The target is a PemK/MazF family toxin from a type II toxin-antitoxin system of Phascolarctobacterium: MVIKKWQIYTLNLNPVIGSEQSGTRPAIVVSSNSVNHLHQVTILPITSVKTVNPTIYPNEVYLPKEASHLSKDSIVLAHQIRTIDKRRLMTFVGTLTDEKLTAQITEAIAYQLGE

The starting design is a 92-residue minibinder: MSIEELYEEFYKLAEELGVDVDEFGLRRLRLSSRELRRMIFFLKQAKWNRENGVKVKYPADVFWDDFLEKAKKRNKKYAKKLLKQIKKALNQ

Predicted starting complex, target first:
Amino acid sequence: MVIKKWQIYTLNLNPVIGSEQSGTRPAIVVSSNSVNHLHQVTILPITSVKTVNPTIYPNEVYLPKEASHLSKDSIVLAHQIRTIDKRRLMTFVGTLTDEKLTAQITEAIAYQLGE
Amino acid sequence: MSIEELYEEFYKLAEELGVDVDEFGLRRLRLSSRELRRMIFFLKQAKWNRENGVKVKYPADVFWDDFLEKAKKRNKKYAKKLLKQIKKALNQ
Repeated sequence: MVIKKWQIYTLNLNPVIGSEQSGTRPAIVVSSNSVNHLHQVTILPITSVKTVNPTIYPNEVYLPKEASHLSKDSIVLAHQIRTIDKRRLMTFVGTLTDEKLTAQITEAIAYQLGE
Repeated sequence: MSIEELYEEFYKLAEELGVDVDEFGLRRLRLSSRELRRMIFFLKQAKWNRENGVKVKYPADVFWDDFLEKAKKRNKKYAKKLLKQIKKALNQ
């Protein structure tokens, strides 16, 4: 399976330890394609918008469903950046191609990391 | 992108968003390229949400306090004024 930056997958969080969150959720690949051929990739989890007026922080990015191929408007969570084994990536959802959005996600990561 | 190009991008975004910016005051904040990129990022994020009709509440005080803390030490009066103008333009 060839994994590319800006691809969105469903993510398998099993198995878990203790009270850790389990199940599946969408995530976007943010690691460089120069390293995505290795065993691990870096992702940002995506959560659906739950309220009419969400608070969006500088380390989060609003992701309209039209841009993500997801069924709901969502928020990309740069504060939950993770490096995971590729085997946790399940179903390919789509690729984020909007350059304004990819730029915003890049800057949200930079904000999270104090860059 | 040069720091001059970053200032040009900031002024363009400020005009598009209706943020009243004193160019002399802004230059006296002596913002680094990193600080200016973060201001530009915030305005781009605000523009994106507005263009999508998203009714969101930015915790602007949290973001701008982290961002402008150094700028406040360099020119407290204008840093506070700029934050107020941004909040006004964004209805916060």

The site on the target spans a loop from Asn53 to Pro58, a short strand from Glu60 to Tyr62, a helix carrying Lys100 through Tyr111, and the tail residues Gly114 and Glu115. The binder meets it with its third helix, its fourth helix and the loop connecting them. All structures and outcomes here come from computation, and none is measured by experiment. Each step mutates the best design so far, the incumbent.

## Step 1: Gln45Arg

Gln45, on the binder's third helix, hydrogen-bonds to the backbone of target Glu60. Replacing it with arginine is strongly favored by the calculation, and the mutant becomes the incumbent. Arg45 keeps that bond, adds one to the backbone of target Pro58 and lies against target Gln104. Its length and multiple hydrogen-bond donors probably suit the exposed carbonyls here.

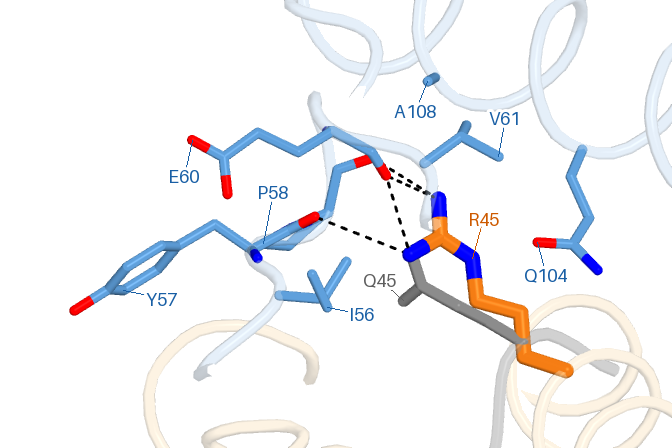
Gln45Arg, with the old side chain in gray, the new in orange, and target residues including Pro58, Glu60 and Gln104 in blue. Each close-up shows one of several predicted models, with close polar atoms joined by dashes; the text follows the consensus of the predictions, so the two can differ.

## Step 2: Arg45Lys + Val56Leu + Pro59Leu

The new arginine changes along with two binder loop residues: Val56, which touches target Pro54, Ile56 and Tyr62, and Pro59, which rests on target Thr55 and Tyr57. The calculation strongly disfavors the set. Lys45 bonds to target Glu60 but not Pro58, neither leucine makes much contact, and the binder shifts, losing a backbone bond from its Lys57 to target Pro54. The loop may fit poorly, though no single mutation can be blamed.

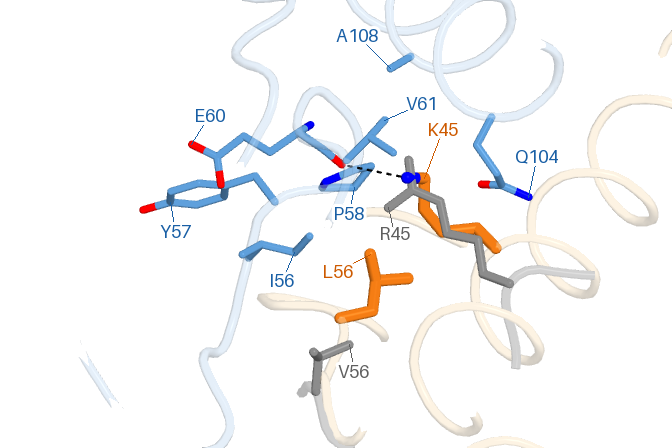
Arg45Lys and Val56Leu near target Ile56, Pro58, Glu60 and Gln104.

## Step 3: Glu51Asp + Phe63Leu

Binder Glu51 forms a salt bridge with target Lys100, while Phe63, on the binder's fourth helix, sits against target Tyr57 and Pro58. Shrinking both is strongly disfavored, so the incumbent stays. The mutant cannot be placed reliably on the target, which leaves no contacts to explain the result.

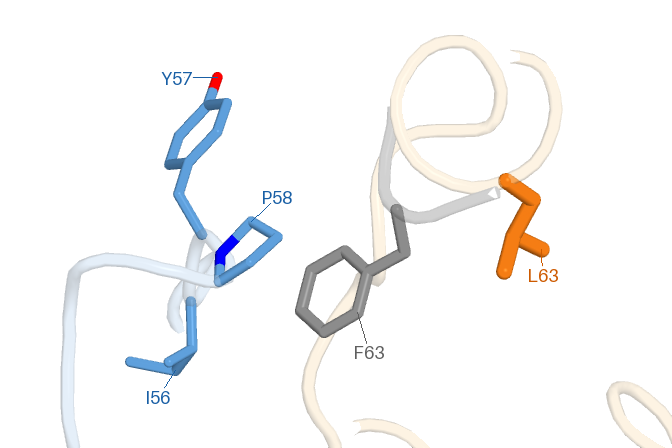
Phe63Leu beside target Ile56, Tyr57 and Pro58.

## Step 4: Trp48Tyr + Val62Asp + Phe63Tyr

Binder Trp48 covers target Tyr62, Pro64, Lys100 and Leu101, and binder Val62 and Phe63 share target Tyr57 and Pro58. This combination is disfavored by the calculation and dropped. In a shifted pose, Tyr48 retains only target Leu101, Asp62 finds no stable partner, and Tyr63 moves to target Tyr111. Putting a charge against a nonpolar patch is one plausible cause.

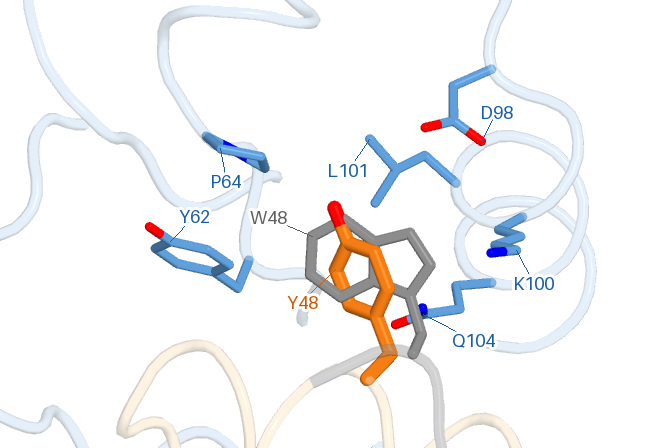
Trp48Tyr among target Tyr62, Pro64, Lys100 and Leu101.

## Step 5: Trp48Tyr + Val54Ile

The same change at binder Trp48 now comes with one at Val54, a loop residue touching target Tyr62. The calculation favors the pair, and both are kept. Tyr48 hydrogen-bonds to target Asp98 while staying against Lys100 and Leu101, and Ile54 reaches target Tyr62 and Pro64. The two may be complementary, with isoleucine covering surface that tryptophan vacates.

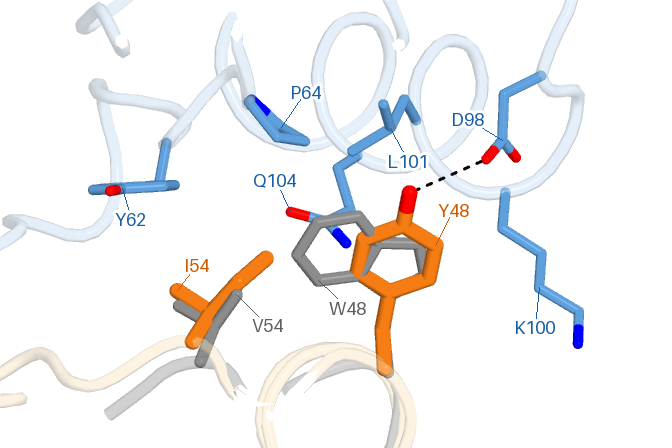
Trp48Tyr and Val54Ile with target Tyr62, Pro64, Asp98, Lys100 and Leu101.

## Step 6: Phe41Tyr + Asp66Ile

Binder Phe41 leans on target Glu107, and binder Asp66 only grazes target Tyr111. Together these mutations are disfavored, and neither is retained. Tyr41 keeps its predecessor's contact and adds a bond to the backbone of target Gln104, while Ile66 remains marginal. Binder Tyr58 leaves target Ile56, but the contacts offer no clear explanation.

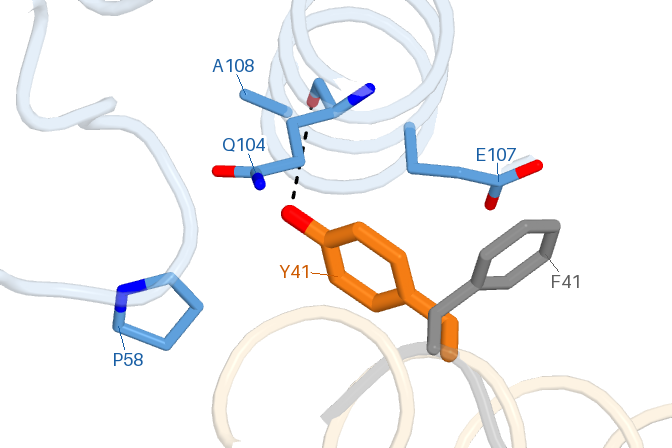
Phe41Tyr near target Gln104, Glu107 and Ala108.

## Step 7: Arg45Tyr

Binder Arg45, bonded to the target backbone at Pro58 and Glu60, is now mutated alone. Tyrosine is strongly disfavored by the calculation, so arginine stays. The ring contacts target Ile56 and Gln104 but makes neither hydrogen bond, suggesting that bulk cannot replace arginine's polar tip.

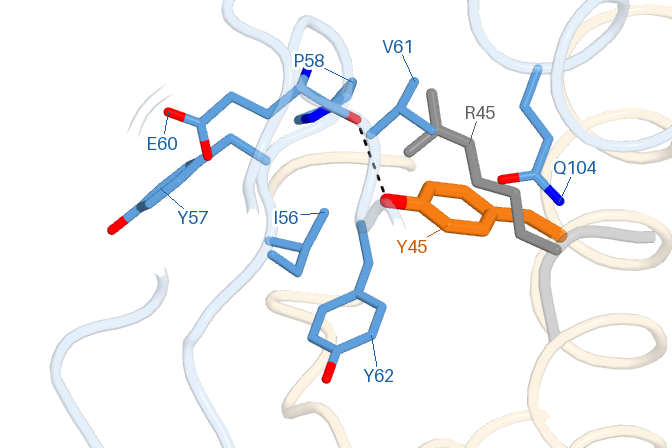
Arg45Tyr among target Ile56, Pro58, Glu60 and Gln104.

## Step 8: Ile54Leu + Lys57Pro + Pro59Ala

In the binder's loop, Ile54 touches target Tyr62 and Pro64, Lys57 pairs its backbone with target Pro54 and Ile56, and Pro59 meets target Thr55 and Tyr57. The calculation strongly disfavors this rewrite. The pose moves, Leu54 leaves target Pro64, Ala59 keeps only target Tyr57, and the backbone pairing disappears. Proline has no amide hydrogen to donate, which probably contributes, although its effect is not isolated.

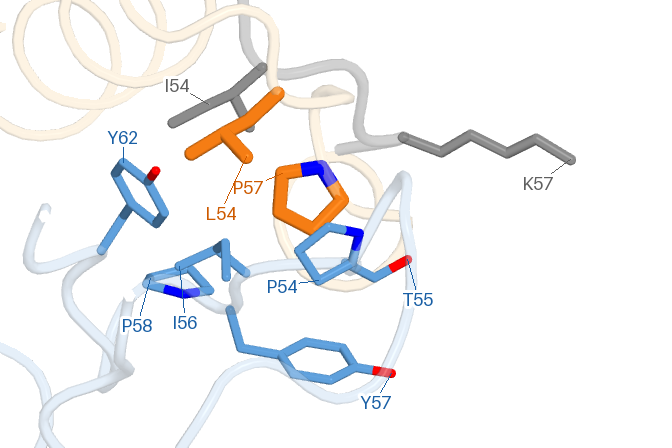
Lys57Pro and Ile54Leu near target Pro54, Ile56 and Tyr62, with the old binder laid onto the new pose.

## Step 9: Phe63Lys

Lysine replaces the binder ring resting on target Tyr57 and Pro58. The mutation is disfavored, leaving the incumbent in place. Lys63 abandons both partners and merely brushes target Tyr111. A flexible, charged chain seems a poor match for their ring surfaces.

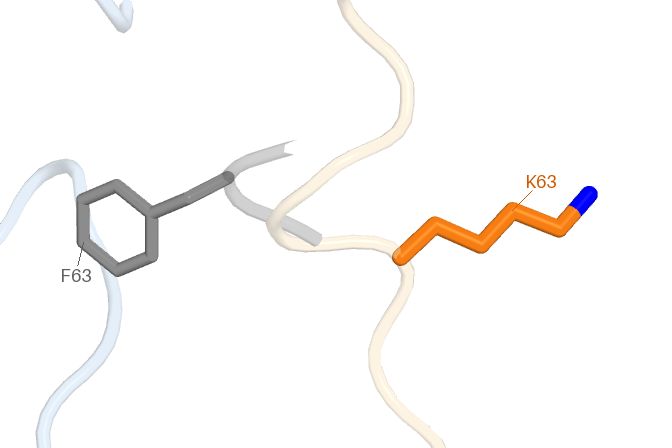
Phe63Lys, with the old binder laid onto the new pose and no target residue near enough to draw.

## Step 10: Tyr58Ile

Tyr58, in the binder's loop, lies against target Ile56. The calculation is essentially indifferent to isoleucine here, and the incumbent is unchanged. Ile58 hardly reaches that target residue, so the contact probably contributes little.

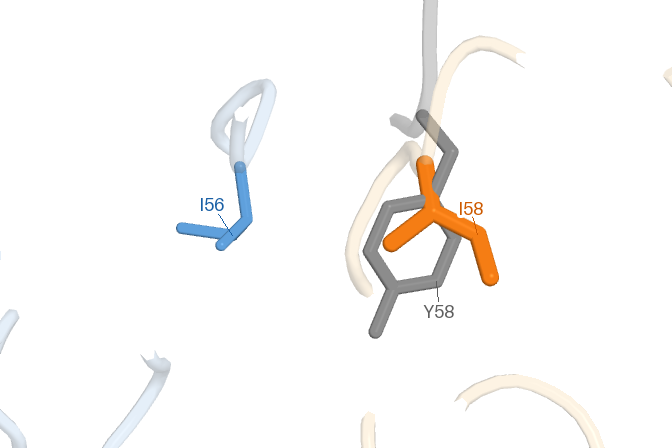
Tyr58Ile beside target Ile56.

## Step 11: Phe63Trp

Binder Phe63, still on target Tyr57 and Pro58, becomes tryptophan. This is favored by the calculation and carried forward. Trp63 keeps both partners, extends to target Ile56 and hydrogen-bonds to its backbone. The indole likely helps by combining a broad face with an NH donor. Meanwhile, binder Arg45 loses its bond to target Pro58, so that particular bond appears dispensable.

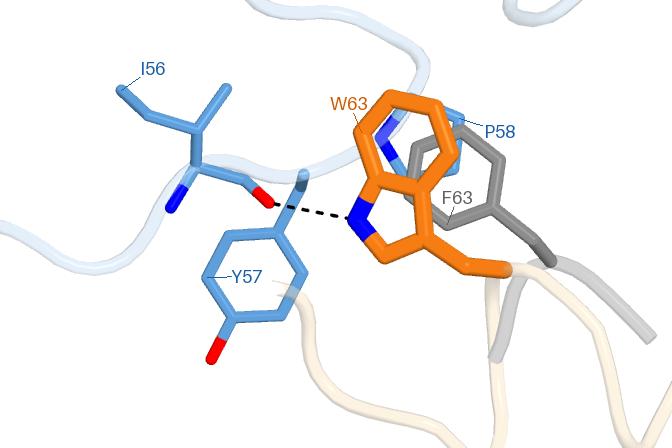
Phe63Trp with target Ile56, Tyr57 and Pro58.

## Step 12: Val62Asp

Binder Val62 also touches target Tyr57 and Pro58, and this time aspartate is tried by itself. The calculation strongly disfavors it, and valine remains. Asp62 leaves the patch for a faint contact with target Tyr111, and neighboring Trp63 loses its hold on target Ile56. The cost of burying a carboxylate probably displaces this part of the binder, as it may in step 4.

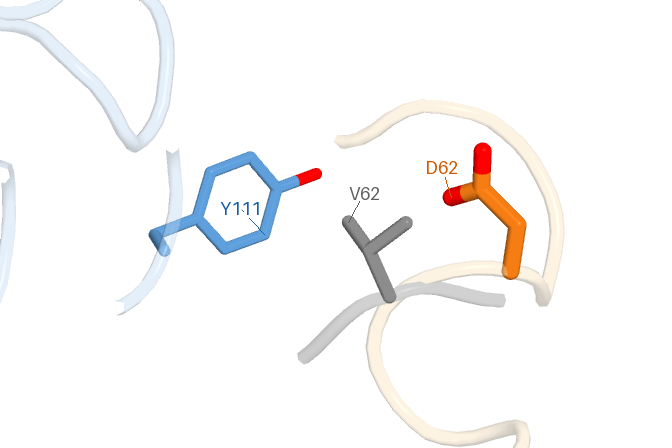
Val62Asp near target Tyr111, with the old binder laid onto the new pose.

## Step 13: Arg38His + Phe41Trp + Tyr58Ile

Binder Arg38 touches target Tyr111 and bonds to the backbone of target Glu115. Binder Phe41 rests on target Glu107, and binder Tyr58 now just skims target Ile56. Favored by the calculation, the triple mutant becomes the incumbent.

His38 preserves arginine's contacts, Trp41 spreads onto target Ala110, and Ile58 stays peripheral. Nearby, binder Lys44 gains a salt bridge with target Glu107. Fuller coverage of the target helix is a reasonable explanation, given that Tyr58Ile alone is neutral in step 10, but the credit cannot be assigned to one mutation.

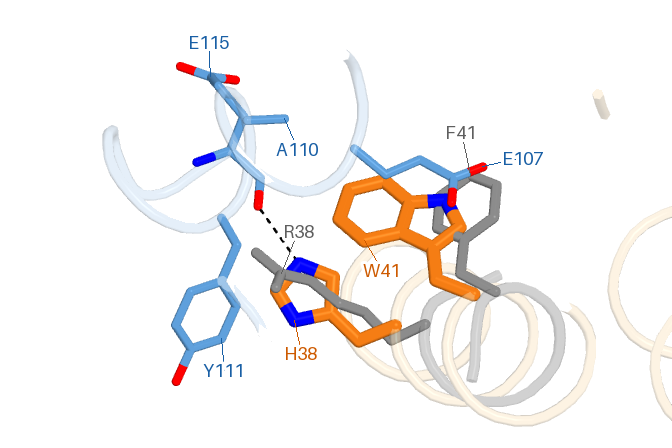
Phe41Trp and Arg38His along target Glu107, Ala110, Tyr111 and Glu115.

## Step 14: Arg34Lys + Arg45Ser + Tyr48Phe

All three binder residues make hydrogen bonds: Arg34 to target Gly114 and Glu115, Arg45 to target Glu60 and now Gln104, and Tyr48 to target Asp98. The mutations are strongly disfavored and discarded. Of those bonds, only the one to Gly114 survives. Ser45 scarcely reaches the target, although Phe48 still sits on target Lys100 and Leu101. The combined loss of polar contacts is the likely cost.

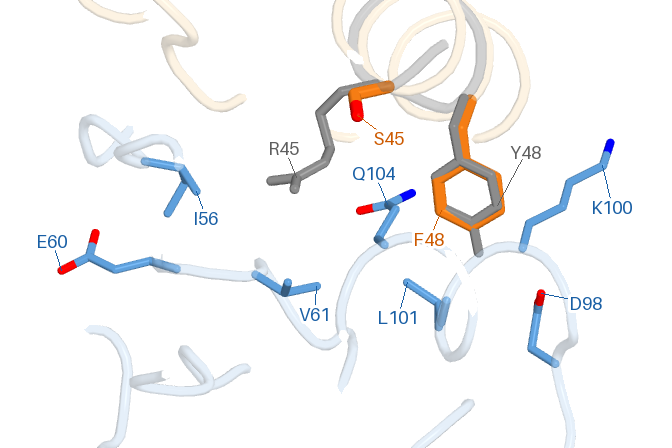
Tyr48Phe and Arg45Ser with target Glu60, Asp98, Leu101 and Gln104.

## Step 15: Trp63Leu

Binder Trp63 bonds to the backbone of target Ile56 and covers target Tyr57 and Pro58. The calculation disfavors leucine, so tryptophan is retained. Leu63 touches only target Pro58, suggesting that this position needs a large ring as well as hydrophobicity.

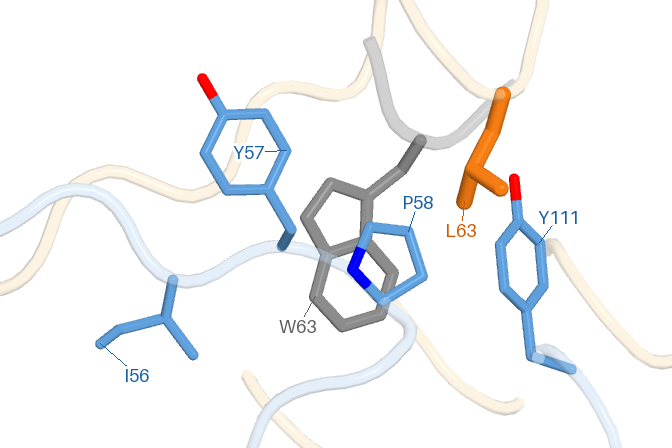
Trp63Leu near target Ile56, Tyr57, Pro58 and Tyr111.

## Step 16: Arg45Glu + Val56Ala

Binder Arg45 engages target Glu60 and Gln104, while binder Val56 nestles among target Pro54, Ile56 and Tyr62. The pair is strongly disfavored by the calculation, and the incumbent stands. Ala56 keeps valine's partners, but Glu45 lies against target Gln104 without either hydrogen bond. The charge reversal is the likelier culprit, since a carboxylate cannot donate to a carbonyl, though the smaller alanine may also matter.

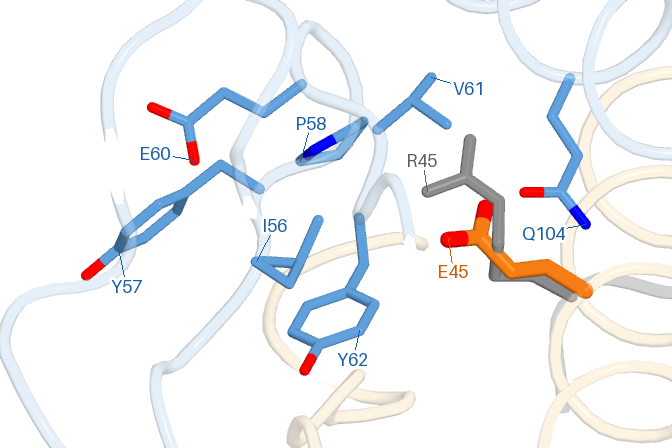
Arg45Glu among target Pro58, Glu60, Tyr62 and Gln104.

## Step 17: Lys57Arg

Binder Lys57 touches target Thr55 and pairs backbone to backbone with target Pro54 and Ile56. Arginine is neither favored nor disfavored, so lysine stays. Arg57 preserves the pairing and adds hydrogen bonds to target Asn53 and Thr55. These may do little more than replace bonds to water.

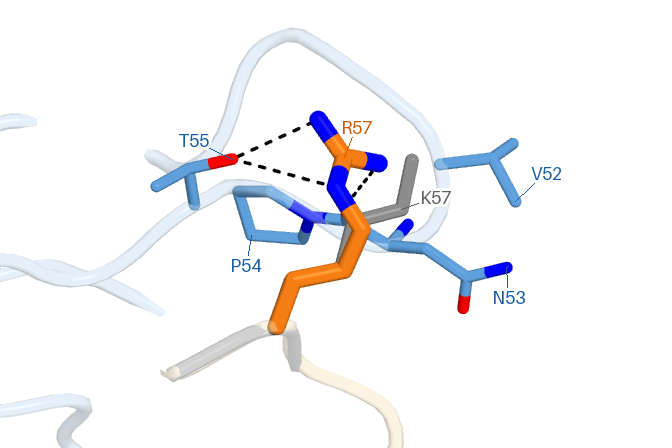
Lys57Arg beside target Asn53, Pro54 and Thr55.

## What this target wants

The best design is the one from step 13, strongly favored by the calculation over the start: MSIEELYEEFYKLAEELGVDVDEFGLRRLRLSSRELRHMIWFLKRAKYNRENGIKVKIPADVWWDDFLEKAKKRNKKYAKKLLKQIKKALNQ

It carries Arg38His + Phe41Trp + Gln45Arg + Trp48Tyr + Val54Ile + Tyr58Ile + Phe63Trp, and its interface is predicted with confidence.

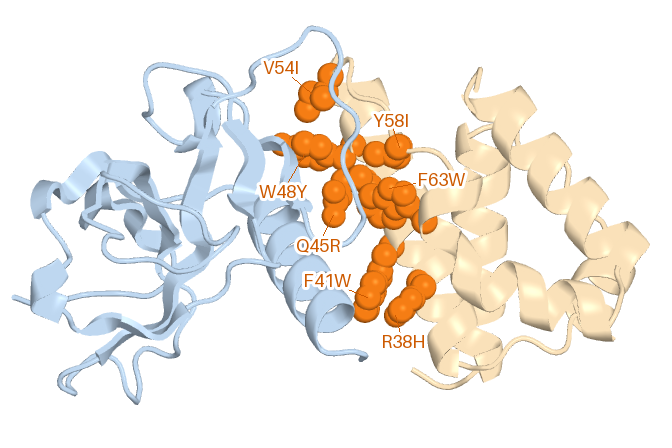
The final complex, with the target in pale blue, the binder in pale orange and side chains that differ from the start as orange spheres.

The predictions favor a binder that hydrogen-bonds to the target's exposed backbone while covering the nonpolar surface beside it. The clearest preferences are arginine at binder position 45, reaching target Glu60 and Gln104, and tryptophan at 63, alongside a nonpolar Val62, facing the target's Ile56 to Pro58 stretch.

Other preferences rest on grouped mutations. Binder Tyr48 and Ile54 together supply a bond to target Asp98 and cover for target Tyr62, while binder His38 and Trp41 present rings to the target helix. In the binder's loop, position 57 accepts lysine or arginine with its backbone pairing intact, and position 58 accepts tyrosine or isoleucine.

For predicted binding, the things to avoid are replacing Arg45, putting aspartate at 62 or lysine at 63, trading the ring at 63 for leucine, and reshaping the binder's loop in ways that break its backbone pairing with the target.